Engineer: The target is Helicobacter TsaE, a protein involved in making the tRNA modification threonylcarbamoyladenosine. The site combines an exposed strand with a neighbouring, largely helical surface.

Target sequence: MMNYRLIEADLYILCNDLRAMLKNGHIVLLQGEIGSGKTTLVRAFVEHTQKHKSTQVQSPTFSLALAYESAQYGAIYHYDMYRKSPQDMLELGLLDMLMQEGLHFVEWGDNNMQNLLKTSGFHVIGIHITPTQGQQDRIYEVSL

Starting minibinder, 63 residues: MIKEINFSGKDKESRKEAKEKLIKHLQKKLEELKQQKKNGEDSEEIDEKIELLIELIEIIKKQ

Predicted structure:
């Protein structure tokens, strides 16, 4: 278990560590309340992996996923499973997507999804994001 | 580059290939759990995982 307390400008610290531990095919489950910074972390990571600053990272609100090119991983996939059950995920074809090469960031990966994915033989990393009383920094709890 | 992904727009051959890979992956995991049970790791938890994978494989085959 690793814990980080970072403002957005310092997310490169977490991103450096994530790039050292994350491999092709790994799944990162992002948990936290609405507005906790899940999408911001994905944006920071995608930008960290690119040679030049990315100007477009969006939340996948109406589709299963958004895909970004990455030299290190080939592709970085960003999923939003807000209020979706494991049954909903199966009907959407999530597991088919998770078999693809690349790195997978899944927002709203709850304990049921984590259990399903781990039982299914996927390599899952959890990141729980909590705002602080200071409002500018957030706590990132990384579980392997 | 940002690319939206949905399964209605995917190439039929690519989707069939991905589905076959997923089924093989799940079957391999299922066999690993069955071997663990045979080797004495017999518990309610491992039985639940085995049932989950059997059901999941059947659902995916029907898609």
């Amino acid at each position: 278990m690793m814990n980080y307390r970072l403002i957005e400008a310092d997310l490169y610290i977490l991103c450096n560590d994530l790039r050292a531990m994350l491999k092709n095919g790994h799944i990162v489950l992002l948990q936290g309340e609405i507005g906790s910074g899940k999408t911001t972390l994905v944006r920071a990571f995608v930008e960290h992996t690119q040679k030049h600053k990315s100007t477009q990272v969006q939340s996948p609100t109406f589709s299963l996923a958004l895909a970004y090119e990455s030299a290190q991983y080939g592709a970085i996939y960003h999923y939003d499973m807000y209020r979706k059950s494991p049954q909903d995920m199966l009907e959407l074809g999530l597991l088919d997507m998770l078999m693809q090469e690349g790195l997978h960031f899944v927002e709203w990966g709850d304990n049921n999804m984590q259990n399903l994915l781990k039982t299914s033989g996927f390599h899952v990393i959890g990141i729980h994001i909590t705002p602080t009383q200071g409002q500018q920094d957030r706590i990132y709890e990384v579980s392997l | 580059m940002i690319k939206e992904i949905n399964f209605s727009g995917k190439d039929k051959e690519s989707r069939k290939e991905a589905k076959e890979k997923l089924i093989k992956h799940l079957q391999k995991k299922l066999e690993e759990l069955k071997q663990q049970k045979k080797n004495g790791e017999d518990s309610e938890e491992i039985d639940e995982k085995i049932e989950l994978l059997i059901e999941l494989i059947e659902i995916i085959k029907k898609q």

How do they meet?

Analyst: All structures and binding outcomes here are computed predictions, not measurements. The binder's strand pairs through Lys3 and Ile5 with target Leu64, Ala65 and Ala67, followed by a loop carrying Phe7. Its first helix lies against target Leu95, Met99 and Ser120, and its second against target Leu90, Leu116 and Thr119.

Engineer: Call the best design so far the parent sequence. Does the binder mutant His25→Phe + Lys49→Glu + Leu56→Tyr give the target a stronger partner?

Analyst: No, a far weaker one is predicted. In the parent sequence, His25 hydrogen-bonds to the backbone of target Ser120, Lys49 touches target Thr119, and Leu56 meets target Leu90 and Leu95. The mutant has no reliable placement, so contacts cannot explain the loss, though phenylalanine cannot make that hydrogen bond.

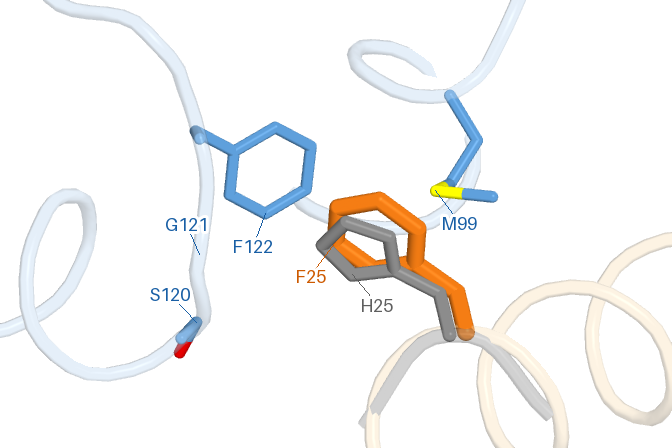
His25→Phe near target Met99, Ser120 and Phe122, with the old side chain gray, the new one orange and target residues blue. Dashes in these pictures mark polar contacts in a single prediction; a bond that most other predictions lack is treated as absent in the text.

Engineer: Is Ile2→Val + Glu4→Arg, on the strand, expected to keep, gain or lose binding?

Analyst: Likely to keep it, so the parent sequence stays. Val2 still covers target Leu66 and Tyr68 but loses Gln56, while Arg4 adds a hydrogen bond to target Gln58. Even a charge reversal seems tolerated here.

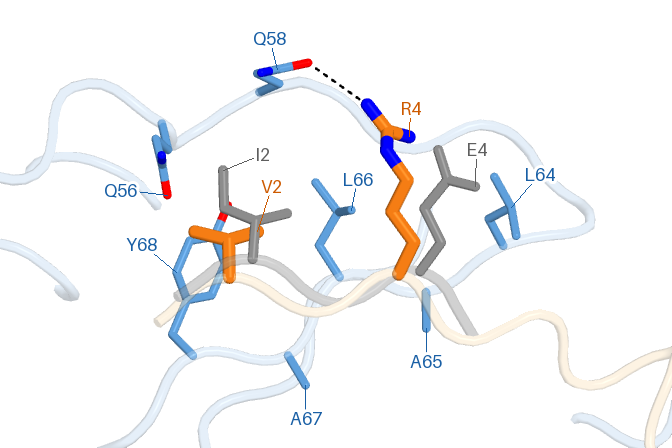
Ile2→Val + Glu4→Arg beside target Gln56, Gln58, Leu66 and Tyr68.

Engineer: Does Lys3→Tyr + Phe7→Val + Gln63→Tyr favour or disfavour binding?

Analyst: It disfavours predicted binding. Tyr3 preserves the backbone pairing, and terminal Tyr63 hydrogen-bonds to target Glu91 instead of Leu90. Phe7 covers target Leu92, Gly93, Asp96 and Met97, whereas valine reaches only Leu64 and Leu92. Losing the ring may matter, but its effect is not isolated.

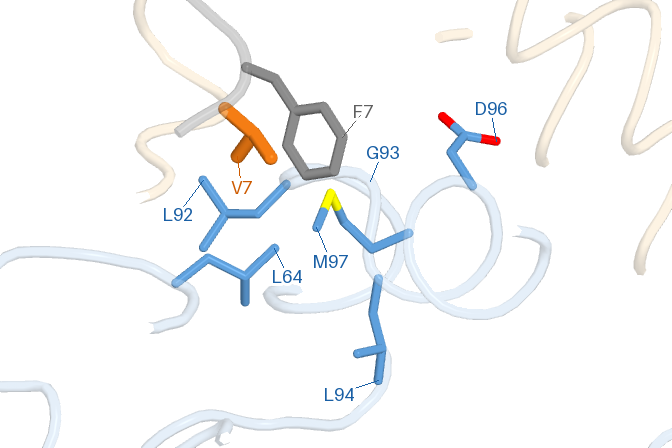
Phe7→Val among target Leu64, Leu92, Asp96 and Met97.

Engineer: Does Lys21→Ile + His25→Arg, in the first helix, make a stronger partner?

Analyst: No, an equivalent one is predicted. Ile21 rests more fully on target Met99 than lysine does. Arg25 retains histidine's hydrogen bond to the target Ser120 backbone, suggesting that another donor can serve.

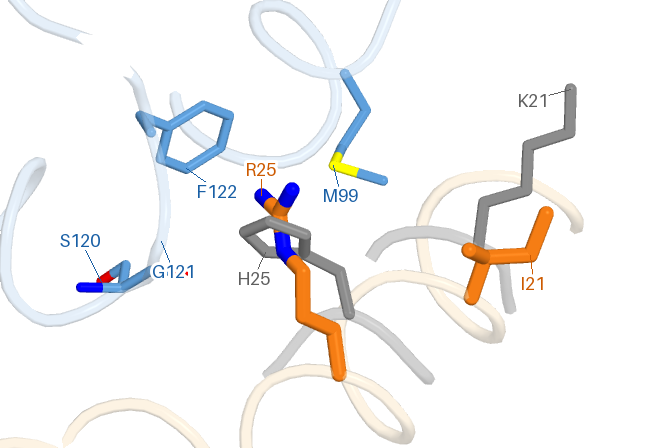
Lys21→Ile + His25→Arg near target Met99, Ser120 and Phe122.

Engineer: Should Ile5→Leu + Arg15→His + Leu53→Gln keep, gain or lose binding?

Analyst: A large loss is expected. Leu5 adds contact with target Tyr77 but loses the backbone bond to Leu64. Binder position 15 makes no lasting contact either way. Gln53 gains hydrogen bonds to target Thr119 and Ser120, which may not repay the cost of burying a polar group in leucine's place.

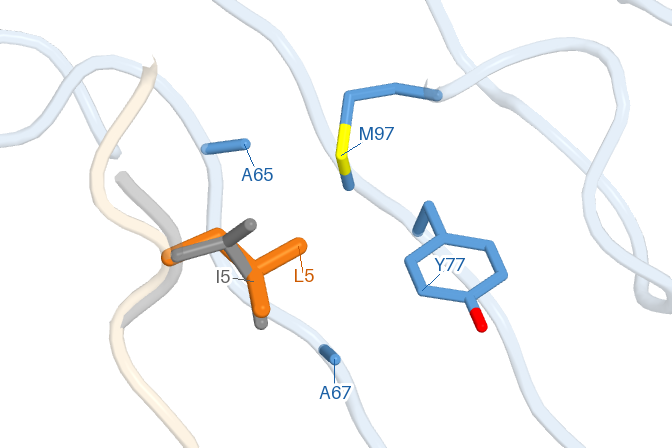
Ile5→Leu against target Ala65, Ala67, Tyr77 and Met97.

Engineer: Is Lys29→Ser + Lys49→Leu + Leu52→Ile favourable or unfavourable?

Analyst: Strongly unfavourable in the prediction. All three original helix residues touch target Thr119, and shortening or reshaping them could loosen that cluster. With no dependable model of this complex, the cause remains uncertain.

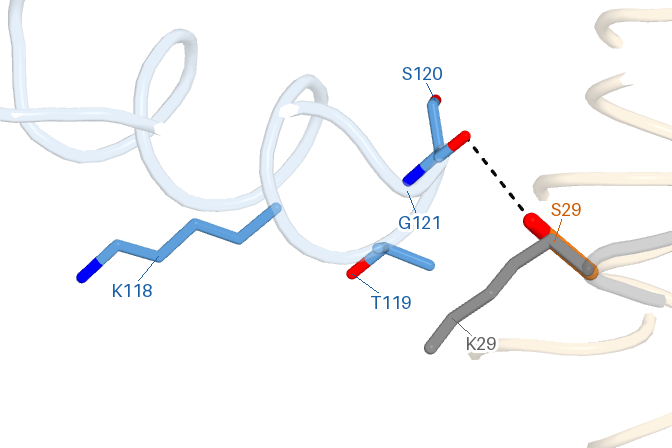
Lys29→Ser beside target Thr119, Ser120 and Gly121.

Engineer: Would Leu22→Pro + Lys29→Arg + Leu56→Arg give a stronger partner?

Analyst: No, it is predicted to be much weaker, with no trustworthy bound arrangement. Both original leucines touch target Leu95. Proline tends to break helices, and arginine at binder position 56 would bring charge to a hydrophobic patch, so either could contribute.

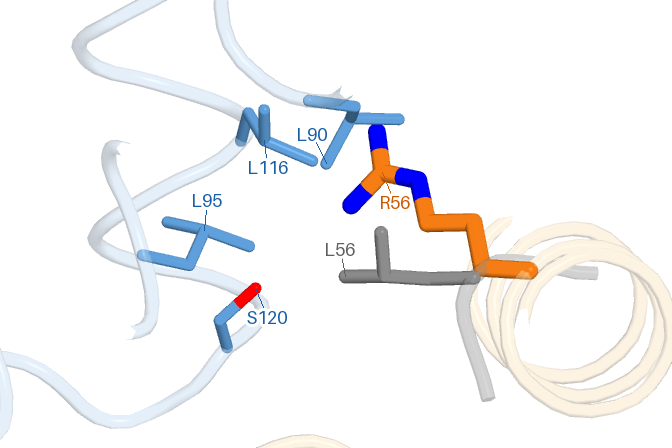
Leu56→Arg, overlaid on the parent sequence's pose, near target Leu90, Leu95 and Leu116.

Engineer: Is Phe7→Tyr + Lys49→His expected to keep, gain or lose binding?

Analyst: Likely to lose binding. His49 still touches target Thr119, but Tyr7 retains only target Leu92, giving up Gly93, Asp96 and Met97. The loop appears less well seated in this mutant, although binder Glu4 gains a hydrogen bond to target Ser63.

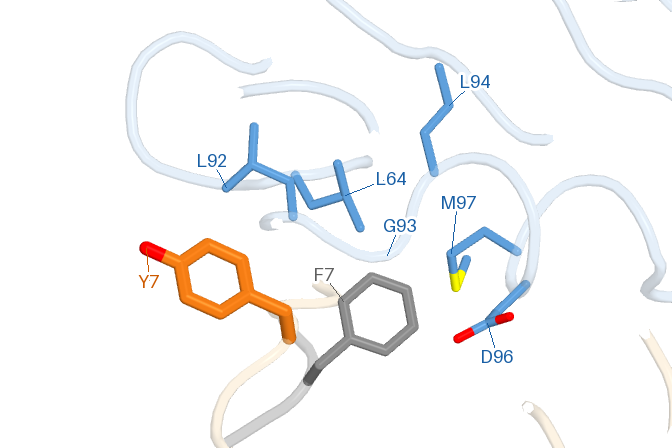
Phe7→Tyr near target Leu92, Gly93, Asp96 and Met97.

Engineer: Comment on whether Lys49→Arg + Ile60→Tyr, in the second helix, favours binding.

Analyst: It disfavours modelled binding. Arg49 stays on target Thr119. Ile60 only grazes target Leu95, while Tyr60 lies against target Leu90 and Leu95 and hydrogen-bonds to the Leu90 backbone. Binder Gln63 loses its own bond there, so tyrosine may merely displace an existing interaction.

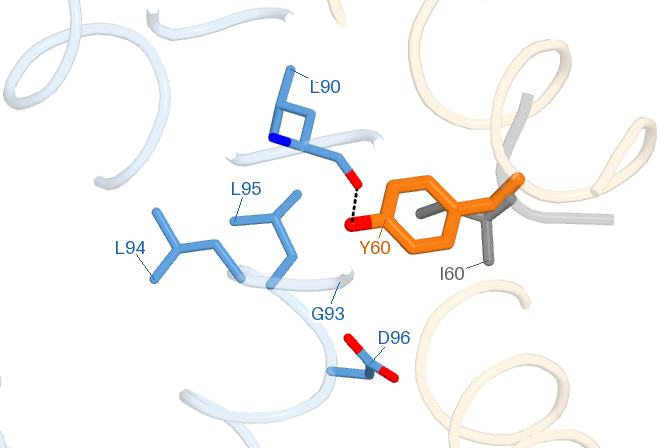
Ile60→Tyr beside target Leu90 and Leu95.

Engineer: Does Ile2→Tyr + Glu4→His + Arg15→Val make a stronger partner?

Analyst: No, a comparable one is predicted. Tyr2 and His4 keep the old packing and add hydrogen bonds to target Gln58 and Ser63 respectively, while Val15, like arginine, has no persistent contact. Competition from water may leave those bonds worth little.

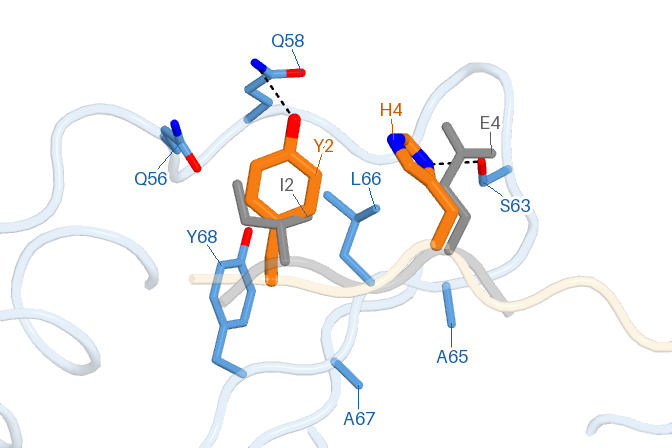
Ile2→Tyr + Glu4→His near target Gln58, Ser63, Leu66 and Tyr68.

Engineer: Would Lys3→Ile + His25→Lys + Leu52→Phe keep, gain or lose binding?

Analyst: It is expected to lose a great deal. Originally, Lys3 pairs with target Ala67, His25 bonds to target Ser120, and Leu52 fits against target Leu116 and Thr119. Phenylalanine might crowd that spot, but the mutant cannot be placed well enough to tell.

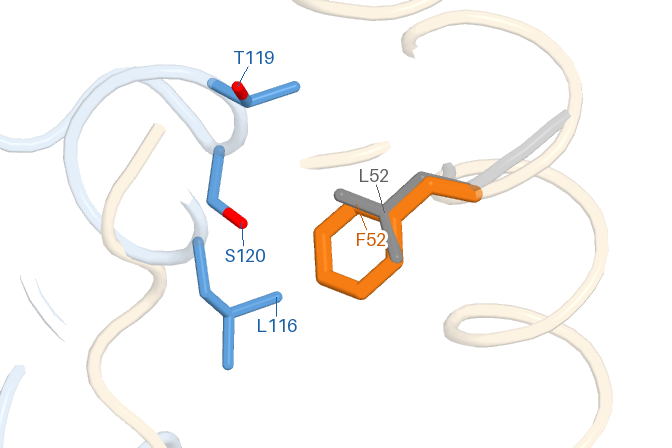
Leu52→Phe, overlaid on the parent sequence's pose, near target Leu116, Thr119 and Ser120.

Engineer: Does Ile2→Val + Glu4→His + Ile60→Ser favour or disfavour binding?

Analyst: Neither, by prediction. Val2 and His4 both remain on target Leu66, and Ser60 gives up only a marginal contact with target Leu95, which probably contributes little. The starting design is still the parent sequence.

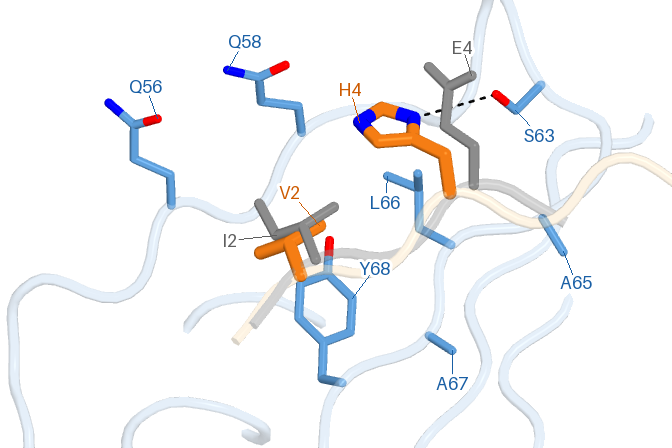
Ile2→Val + Glu4→His beside target Leu66 and Tyr68.

Engineer: Does Ile2→Val + Gln63→Arg give the target a stronger partner?

Analyst: Yes, a stronger one is predicted, and it becomes the parent sequence. Arg63 keeps the hydrogen bond to the target Leu90 backbone and adds a salt bridge to target Asp96. Val2 loses target Gln56, and binder Lys29 loses target Thr119. Earlier mutants containing Val2 come out level, so the charge pair is the likelier cause, though neither substitution appears alone.

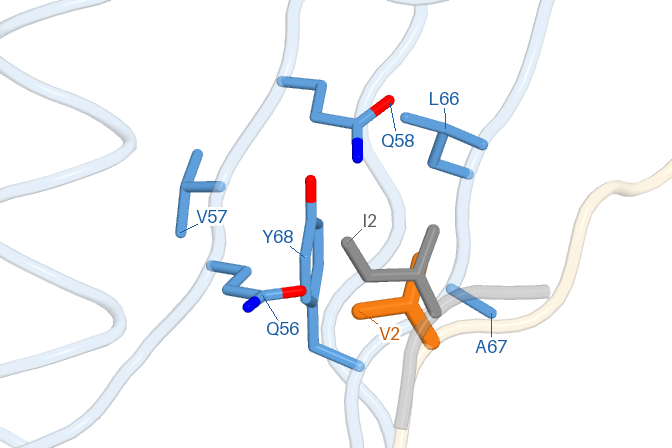
Ile2→Val near target Gln56, Leu66 and Tyr68.

Engineer: From there, is Leu22→Lys + Leu26→Met + Ile60→Val expected to keep, gain or lose binding?

Analyst: Likely to lose heavily, with no convincing placement. In the parent sequence, Leu22 sits against target Leu95, Asp96 and Met99, Leu26 touches target Ser120, and Ile60 is peripheral. Burying lysine's charge is a plausible but unconfirmed cause.

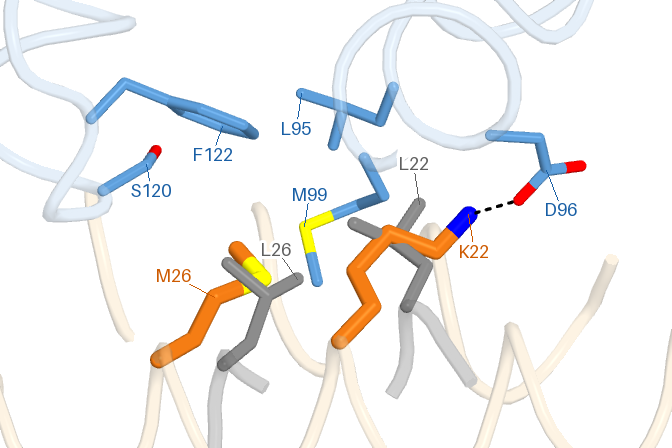
Leu22→Lys + Leu26→Met near target Leu95, Met99 and Ser120.

Engineer: Is Leu56→Ile + Ile60→Tyr favourable or unfavourable?

Analyst: Unfavourable, as modelled. Ile56 leaves target Leu90 and Leu95 for Leu116. Tyr60 takes over both vacated leucines and bonds to their backbones, while Arg63 shifts its backbone bond from target Leu90 to Glu91. Both Tyr60 mutants thus disturb the binder's terminus, which suggests crowding.

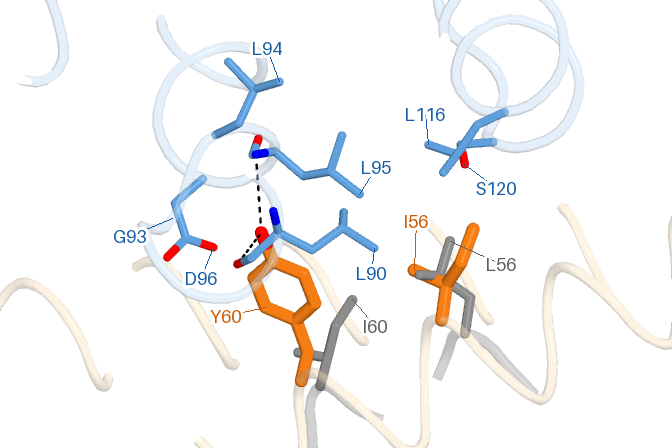
Leu56→Ile + Ile60→Tyr among target Leu90, Leu95 and Leu116.

Engineer: Does Asn6→Ser + Phe7→Tyr + Ala18→Leu make a stronger partner?

Analyst: Yes, the prediction is stronger, and all three substitutions carry forward. Asn6 only brushes target Ser63, whereas Ser6 rests on target Leu64. In the current parent sequence, Phe7 contacts target Leu64, Tyr79, Met81, Leu92 and Met97. Tyr7 instead lies on target Gly93, Asp96 and Met97, hydrogen-bonding to Asp96. Ala18 hardly reaches target Asp96, but leucine spans it, Met99 and Gln100. Binder Lys10 and Lys21 add hydrogen bonds to target Gln100 and the Met99 backbone respectively. Since Tyr7 also occurs in a mutant predicted to be weaker, any benefit from it may depend on its neighbours.

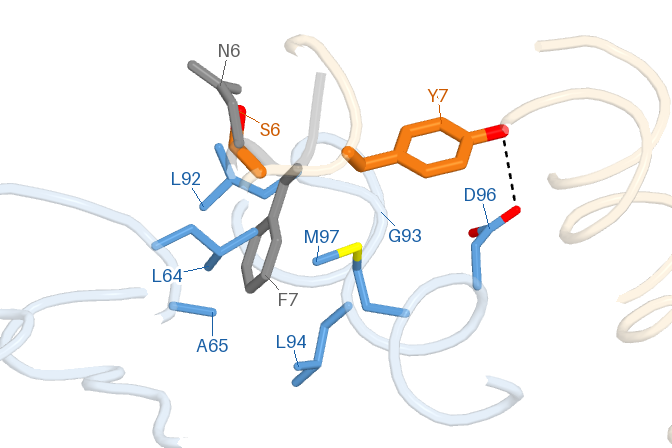
Asn6→Ser + Phe7→Tyr near target Leu64, Gly93, Asp96 and Met97.

Engineer: Which design is best overall?

Analyst: The one carrying Ile2→Val + Asn6→Ser + Phe7→Tyr + Ala18→Leu + Gln63→Arg. It is predicted to bind far better than the start, with a confidently modelled interface.

Final sequence: MVKEISYSGKDKESRKELKEKLIKHLQKKLEELKQQKKNGEDSEEIDEKIELLIELIEIIKKR

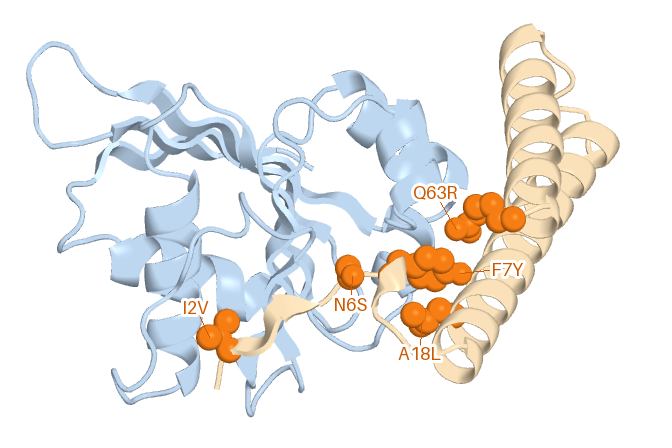
The final complex, with the target pale blue, the binder pale orange and side chains that differ from the start as orange spheres.

Engineer: What does this target want from a binder?

Analyst: The predictions favour backbone pairing through binder positions 3 and 5, with isoleucine at 5, while 2 and 4 tolerate varied side chains. They favour keeping leucines at 22, 26, 52, 53 and 56 against the target's helices, a hydrogen-bond donor such as histidine or arginine at 25, and lysines at 29 and 49. Both improvements add contacts with target Asp96, from arginine at binder position 63 and from tyrosine at 7 together with leucine at 18.

They disfavour mutants that put charge, polarity or proline in place of the interface leucines, shrink the ring at 7, or place tyrosine at 60. Because the substitutions come in groups, these preferences are inferences, and extra hydrogen bonds alone do not guarantee better predicted binding.